# Side-chain replacements in a minibinder against a Halorubrum ArsR regulator

The site on this ArsR family transcriptional regulator, from an unclassified Halorubrum, mixes aromatic and aliphatic side chains with charged and polar ones. A binder must cover the nonpolar surface without stranding polar groups away from water. The starting design is a two-helix minibinder of 71 residues. All structures and binding outcomes here come from computation, not measurement.

Target, possibly one domain of the protein: MMGSDPDIETWIEHTSPFERVWSVIQPASEPRSANWVASEAVVAEETAQTHLDQLVEVGVLVADTDTDPITYTTDPIYQRFQTIRELLAEHDRDGLEQLKADLQAQISAWQAQYGVNSPAALREQATTEPDSEKTSSLRRTAADWELVEYRVTVVDQVLRNYDTYRSAVSP

Starting binder: MSKKEELREKLRELFKELEELYRQLYRLFFEFMQNGPKDSEEVIKEFIELRKKIQAIFREIEKVEEELERE

Each mutant is built from and compared with the reference, the best design so far. Replacements are always in the binder, and target residues are marked as such.

## K16Q, M33L and E62M

With K16Q, M33L and E62M, predicted binding is essentially unchanged, and the starting design remains the reference. In helix 1, Q16 adds contact with target A168, while L33 lies against target F18 and E19 as methionine does. In helix 2, position 62 has no lasting target contact either way.

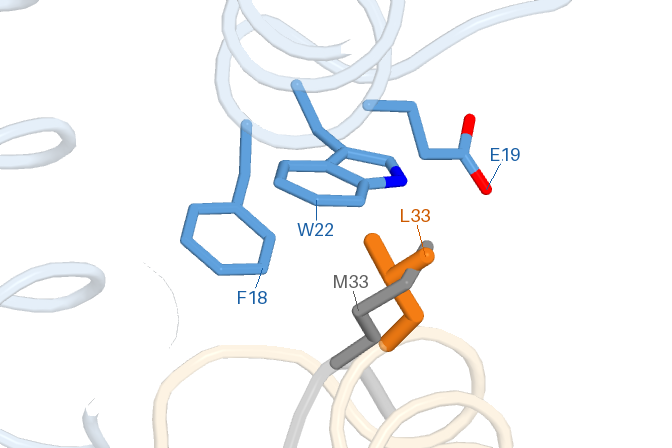
M33L beside target F18, E19 and W22, with the old side chain gray, the new one orange and target residues blue. The close-ups each come from a single predicted structure, whose polar contacts are dashed; some don't hold up in repeat predictions, and the text doesn't count them.

## R12K, L25I and M33I

R12K, L25I and M33I reduce predicted binding, leaving no reliable pose. In the reference, R12 hydrogen-bonds to target S167, L25 meets target Y78, and M33 covers target F18 and E19. The β-branched isoleucines may fit helix 1 poorly.

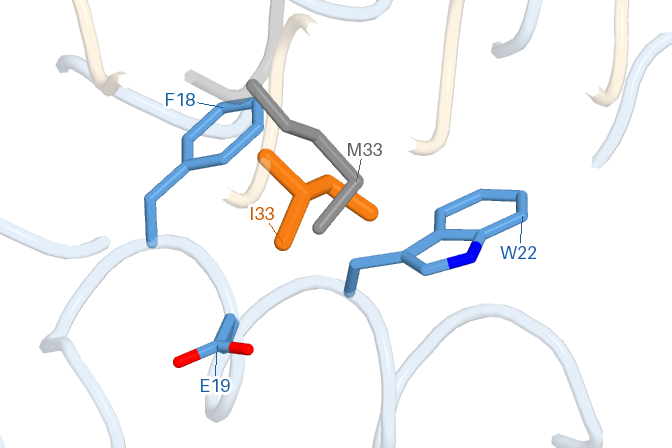
M33I beside target F18, E19 and W22.

## L11E, Y22R and E65D

Combining L11E, Y22R and E65D greatly reduces predicted binding, and the pose is uncertain. Charges replace L11, which rests on target N161, T164 and Y165, and Y22, which meets target F81 and Q82. Burying them would be costly, and aspartate may be too short for the bonds E65 makes to target R160 and Y165.

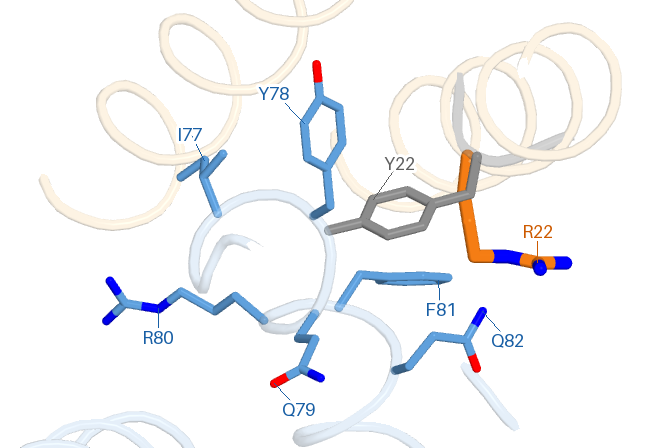
Y22R laid onto the reference pose, near target Y78, F81 and Q82.

## L11F and F29Q

For L11F with F29Q, predicted binding is sharply reduced, with no dependable pose. Phenylalanine may crowd the leucine's place beside target Y165, while glutamine puts a polar amide where F29 covers target W22 and L55.

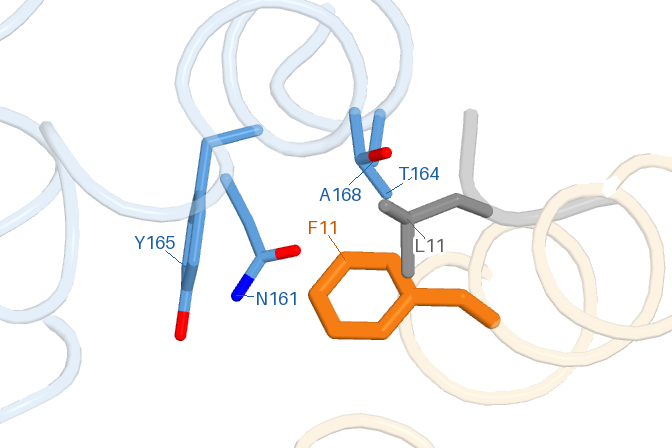
L11F beside target N161, T164, Y165 and A168.

## Q55I, F58Y and L68Y

The mutant carrying Q55I, F58Y and L68Y has greatly reduced predicted binding and cannot be placed reliably. In helix 2 of the reference, Q55 touches target I77, F58 lies against target I77, R80 and F81, and L68 only grazes target N161. These contacts do not single out a cause.

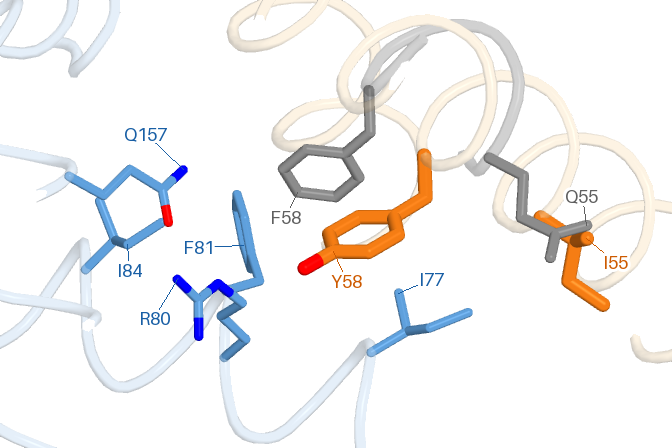
F58Y and Q55I near target I77, R80 and F81.

## I44Y, F47I and I48Y

I44Y, F47I and I48Y leave predicted binding much reduced and the pose unresolved. The original I44 meets target E57 and V58, F47 covers target V58 and V60, and I48 has no lasting contact. Redistributing bulk here may spoil the fit to this largely aliphatic patch.

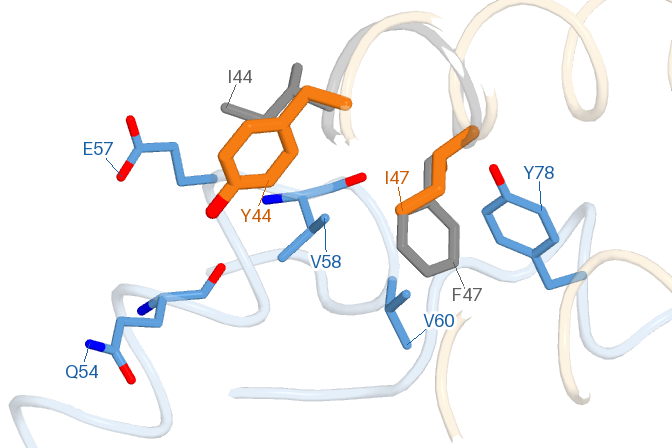
I44Y and F47I laid onto the reference pose, near target E57, V58 and V60.

## L11N, F15Y and M33N

With L11N, F15Y and M33N, predicted binding is reduced and no trustworthy pose emerges. Each adds polarity at a packing position of helix 1, including F15, which sits among target F81, I84, Y165 and A168. Removing water from these new polar groups is a plausible cost.

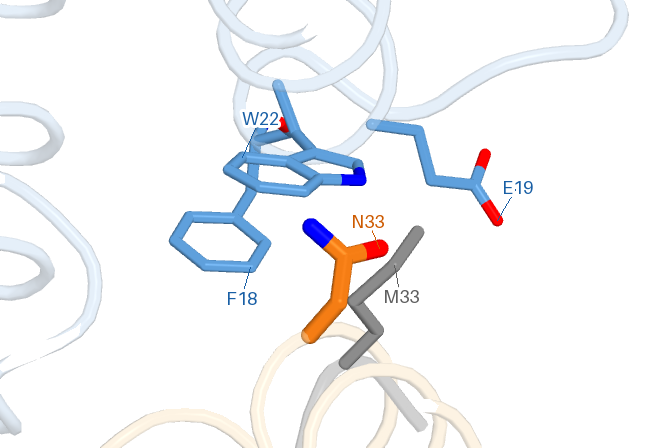
M33N laid onto the reference pose, beside target F18, E19 and W22.

## F58L and E69D

Pairing F58L with E69D strongly reduces predicted binding, and the placement is uncertain. Leucine removes the ring beside target I77, R80 and F81. Aspartate keeps the charge of E69 but may not reach its salt-bridge partner, target R160.

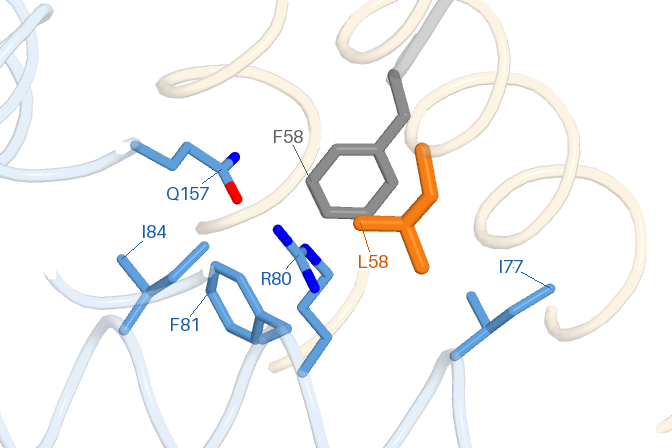
F58L near target I77, R80 and F81.

## R8Q, K16Q and F29L

R8Q, K16Q and F29L greatly improve predicted binding, and all three enter the new reference. Q8, like the arginine, only brushes target T164. Q16 hydrogen-bonds to the backbone of target A168, where lysine has no stable contact. L29 stays against target W22 but gives up target L55. Elsewhere, binder Y22 gains a hydrogen bond to target D75, and binder E19 a salt bridge to target R85.

The smaller leucine may let helix 1 settle differently, but no replacement is isolated, and K16Q also appears in a mutant with no gain.

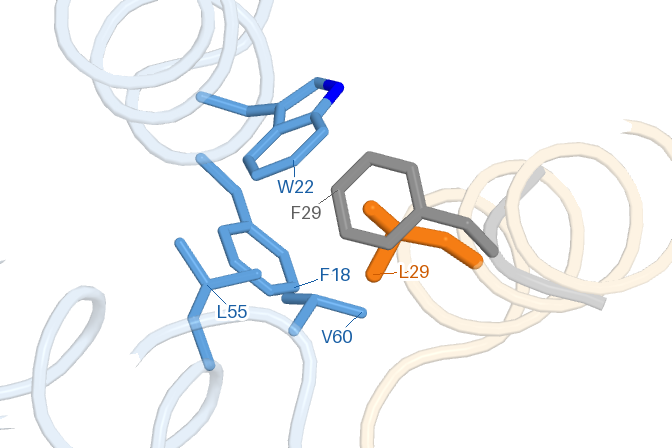
F29L among target F18, W22, L55 and V60.

## Y26F, L68R and E69R

After Y26F, L68R and E69R, predicted binding is greatly reduced. The pose shifts, and F26 loses the tyrosine's contacts with target W22 and Y78. R68 gains a hydrogen bond to target N161, but R69 turns the salt bridge with target R160 into a meeting of positive charges, which is probably repulsive.

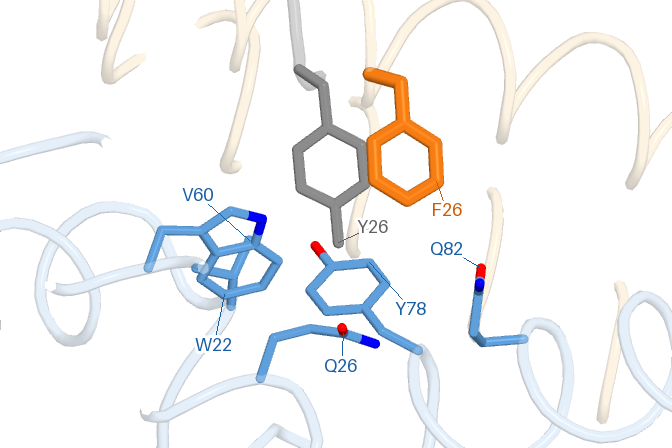
Y26F near target W22, V60 and Y78.

## R12K and E62M

R12K with E62M improves predicted binding, and both are carried into the reference. K12 keeps the arginine's packing against target S167 and A168 and adds a hydrogen bond to target S167. M62 lies against target R80, which E62 does not steadily touch, and binder E65 gains a salt bridge to that arginine. Methionine suits the nonpolar stem of an arginine, although the two replacements share the credit.

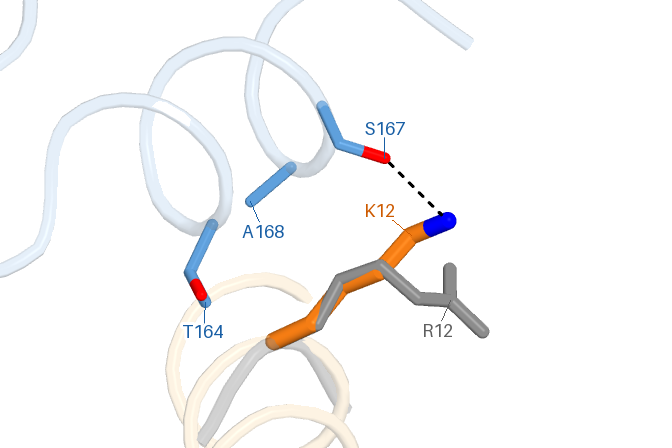
R12K beside target T164, S167 and A168.

## M33L, I54V and E65Y

Together, M33L, I54V and E65Y reduce predicted binding severely, leaving the pose undetermined. Tyrosine cannot supply the salt bridge from E65 to target R80, and valine offers target I77 less surface. M33L, at target F18, E19 and W22, is tolerated in an earlier mutant, so the other two are likelier causes.

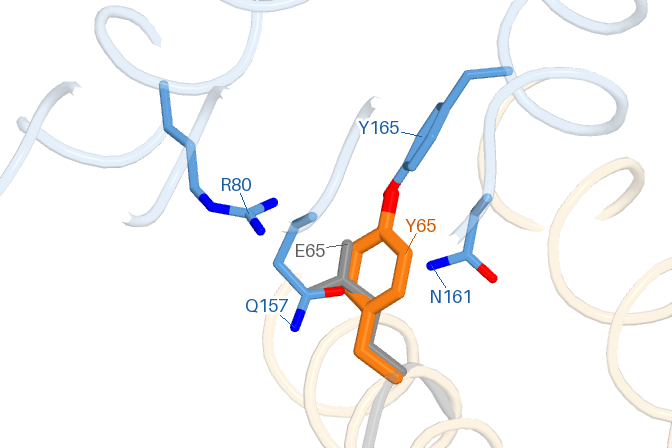
E65Y laid onto the reference pose, near target R80, Q157 and Y165.

## L25I, I44K and F47Y

For L25I, I44K and F47Y, predicted binding is reduced. I25 loses the leucine's contact with target V60. Position 44 moves from target E57 to V58, with no salt bridge from the new lysine, and position 47 moves from target V58 to G59 and V60. More polar side chains may suit these valines less well.

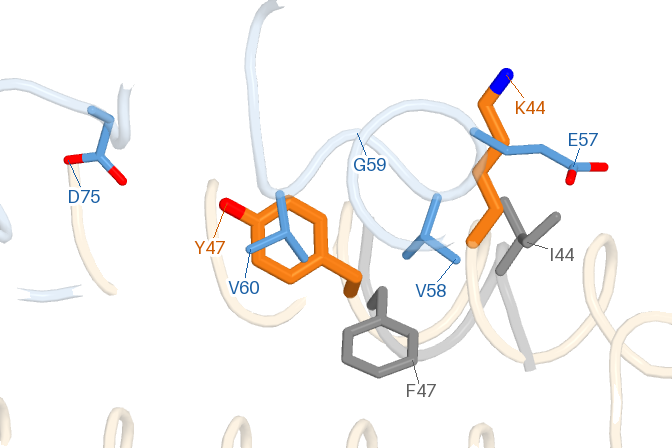
F47Y and I44K near target E57, V58, G59 and V60.

## E19M and M33L

E19M and M33L give reduced predicted binding. M19 keeps the glutamate's contact with target F81 and adds target V169, while L33 retains the methionine's partners. These local contacts do not explain the decline, though binder Y22 does lose its hydrogen bond to target D75.

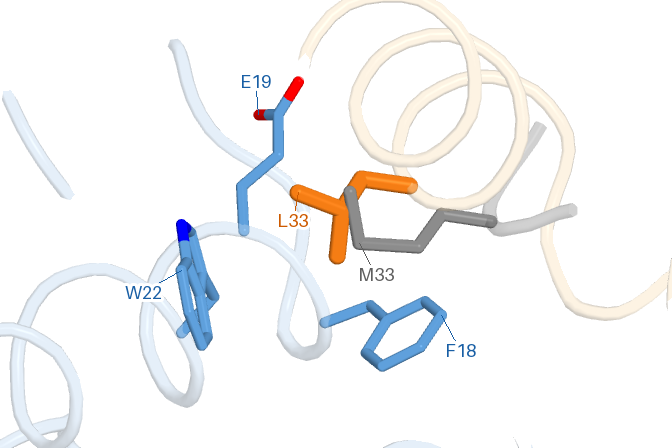
M33L beside target F18, E19 and W22.

## L11P, F32L and I54P

With L11P, F32L and I54P, predicted binding is drastically reduced, and no convincing pose remains. Proline lacks a backbone NH and probably distorts both helices, where L11 meets target Y165 and I54 meets target I77. Any effect of removing the F32 ring from target F18 is masked.

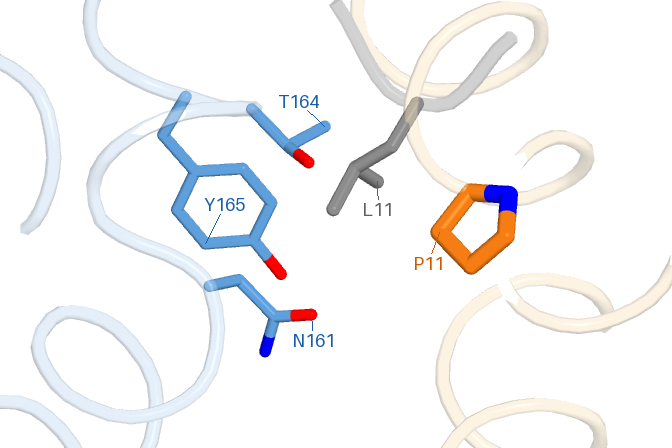
L11P beside target N161, T164 and Y165.

## K3E and F58H

K3E and F58H leave predicted binding about unchanged, so neither is kept. Position 3 has no lasting target contact. H58 holds the phenylalanine's contact with target I77 but loses target R80, suggesting that a smaller flat ring can suffice.

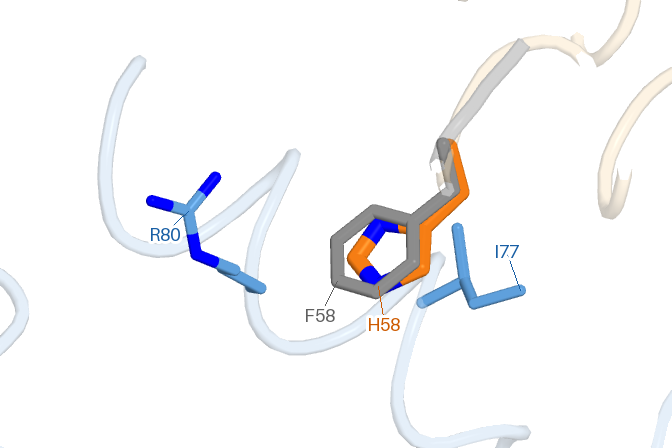
F58H beside target I77 and R80.

## L11V, Q55F and E69T

The replacements L11V, Q55F and E69T greatly reduce predicted binding. V11 keeps target T164 but loses target N161 and Y165. T69 loses the glutamate's hydrogen bond to target Q157 and only grazes target R160. Both are probably too short, and the fuller contact of F55 with target I77 does not compensate.

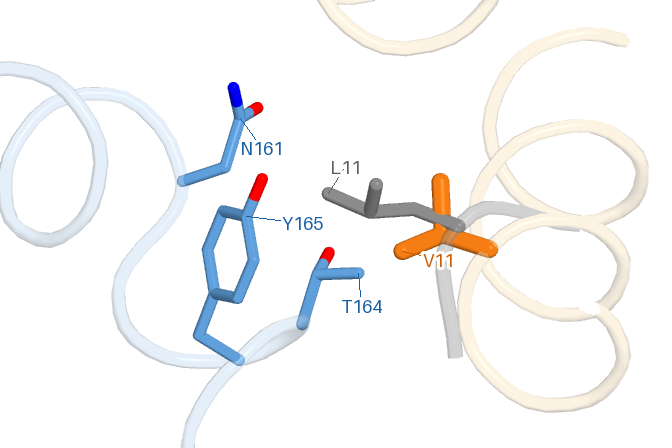
L11V beside target N161, T164 and Y165.

## Final design and site preferences

The best design carries R8Q, R12K, K16Q, F29L and E62M. Its predicted binding is greatly improved over the start, and its interface is modelled with confidence.

Final binder: MSKKEELQEKLKELFQELEELYRQLYRLLFEFMQNGPKDSEEVIKEFIELRKKIQAIFREIMKVEEELERE

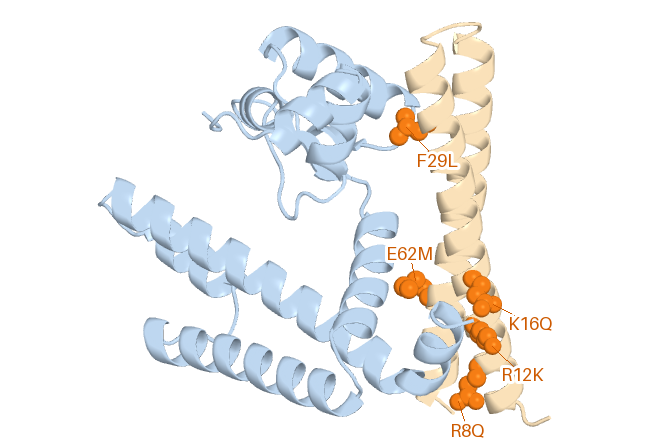
The final complex, with the target pale blue, the binder pale orange and the side chains that differ from the start as orange spheres.

The predictions favor a largely nonpolar face on helix 1, though every inference rests on combined replacements. Binder L11 fits against target N161, T164 and Y165, and all five alternatives occur in mutants with reduced predicted binding. Binder F15 and L18 cover target F81, the tyrosines at 22 and 26 meet target Y78, and L29 and M33 lie against target W22. Hydrogen bonds from binder K12, Q16 and Y22 reach target S167, the A168 backbone and D75.

On helix 2, the predictions favor nonpolar I44 and F47 by target E57 and V58, I54 and a phenylalanine or histidine at 58 against target I77, and methionine at 62 against target R80. Glutamates at 65 and 69 suit the region around target R80, Q157 and R160. They disfavor shortening these acids, placing positive charge beside target R160, putting charges or amides at binder positions 11, 29 and 33 where tried, and introducing proline into the helices.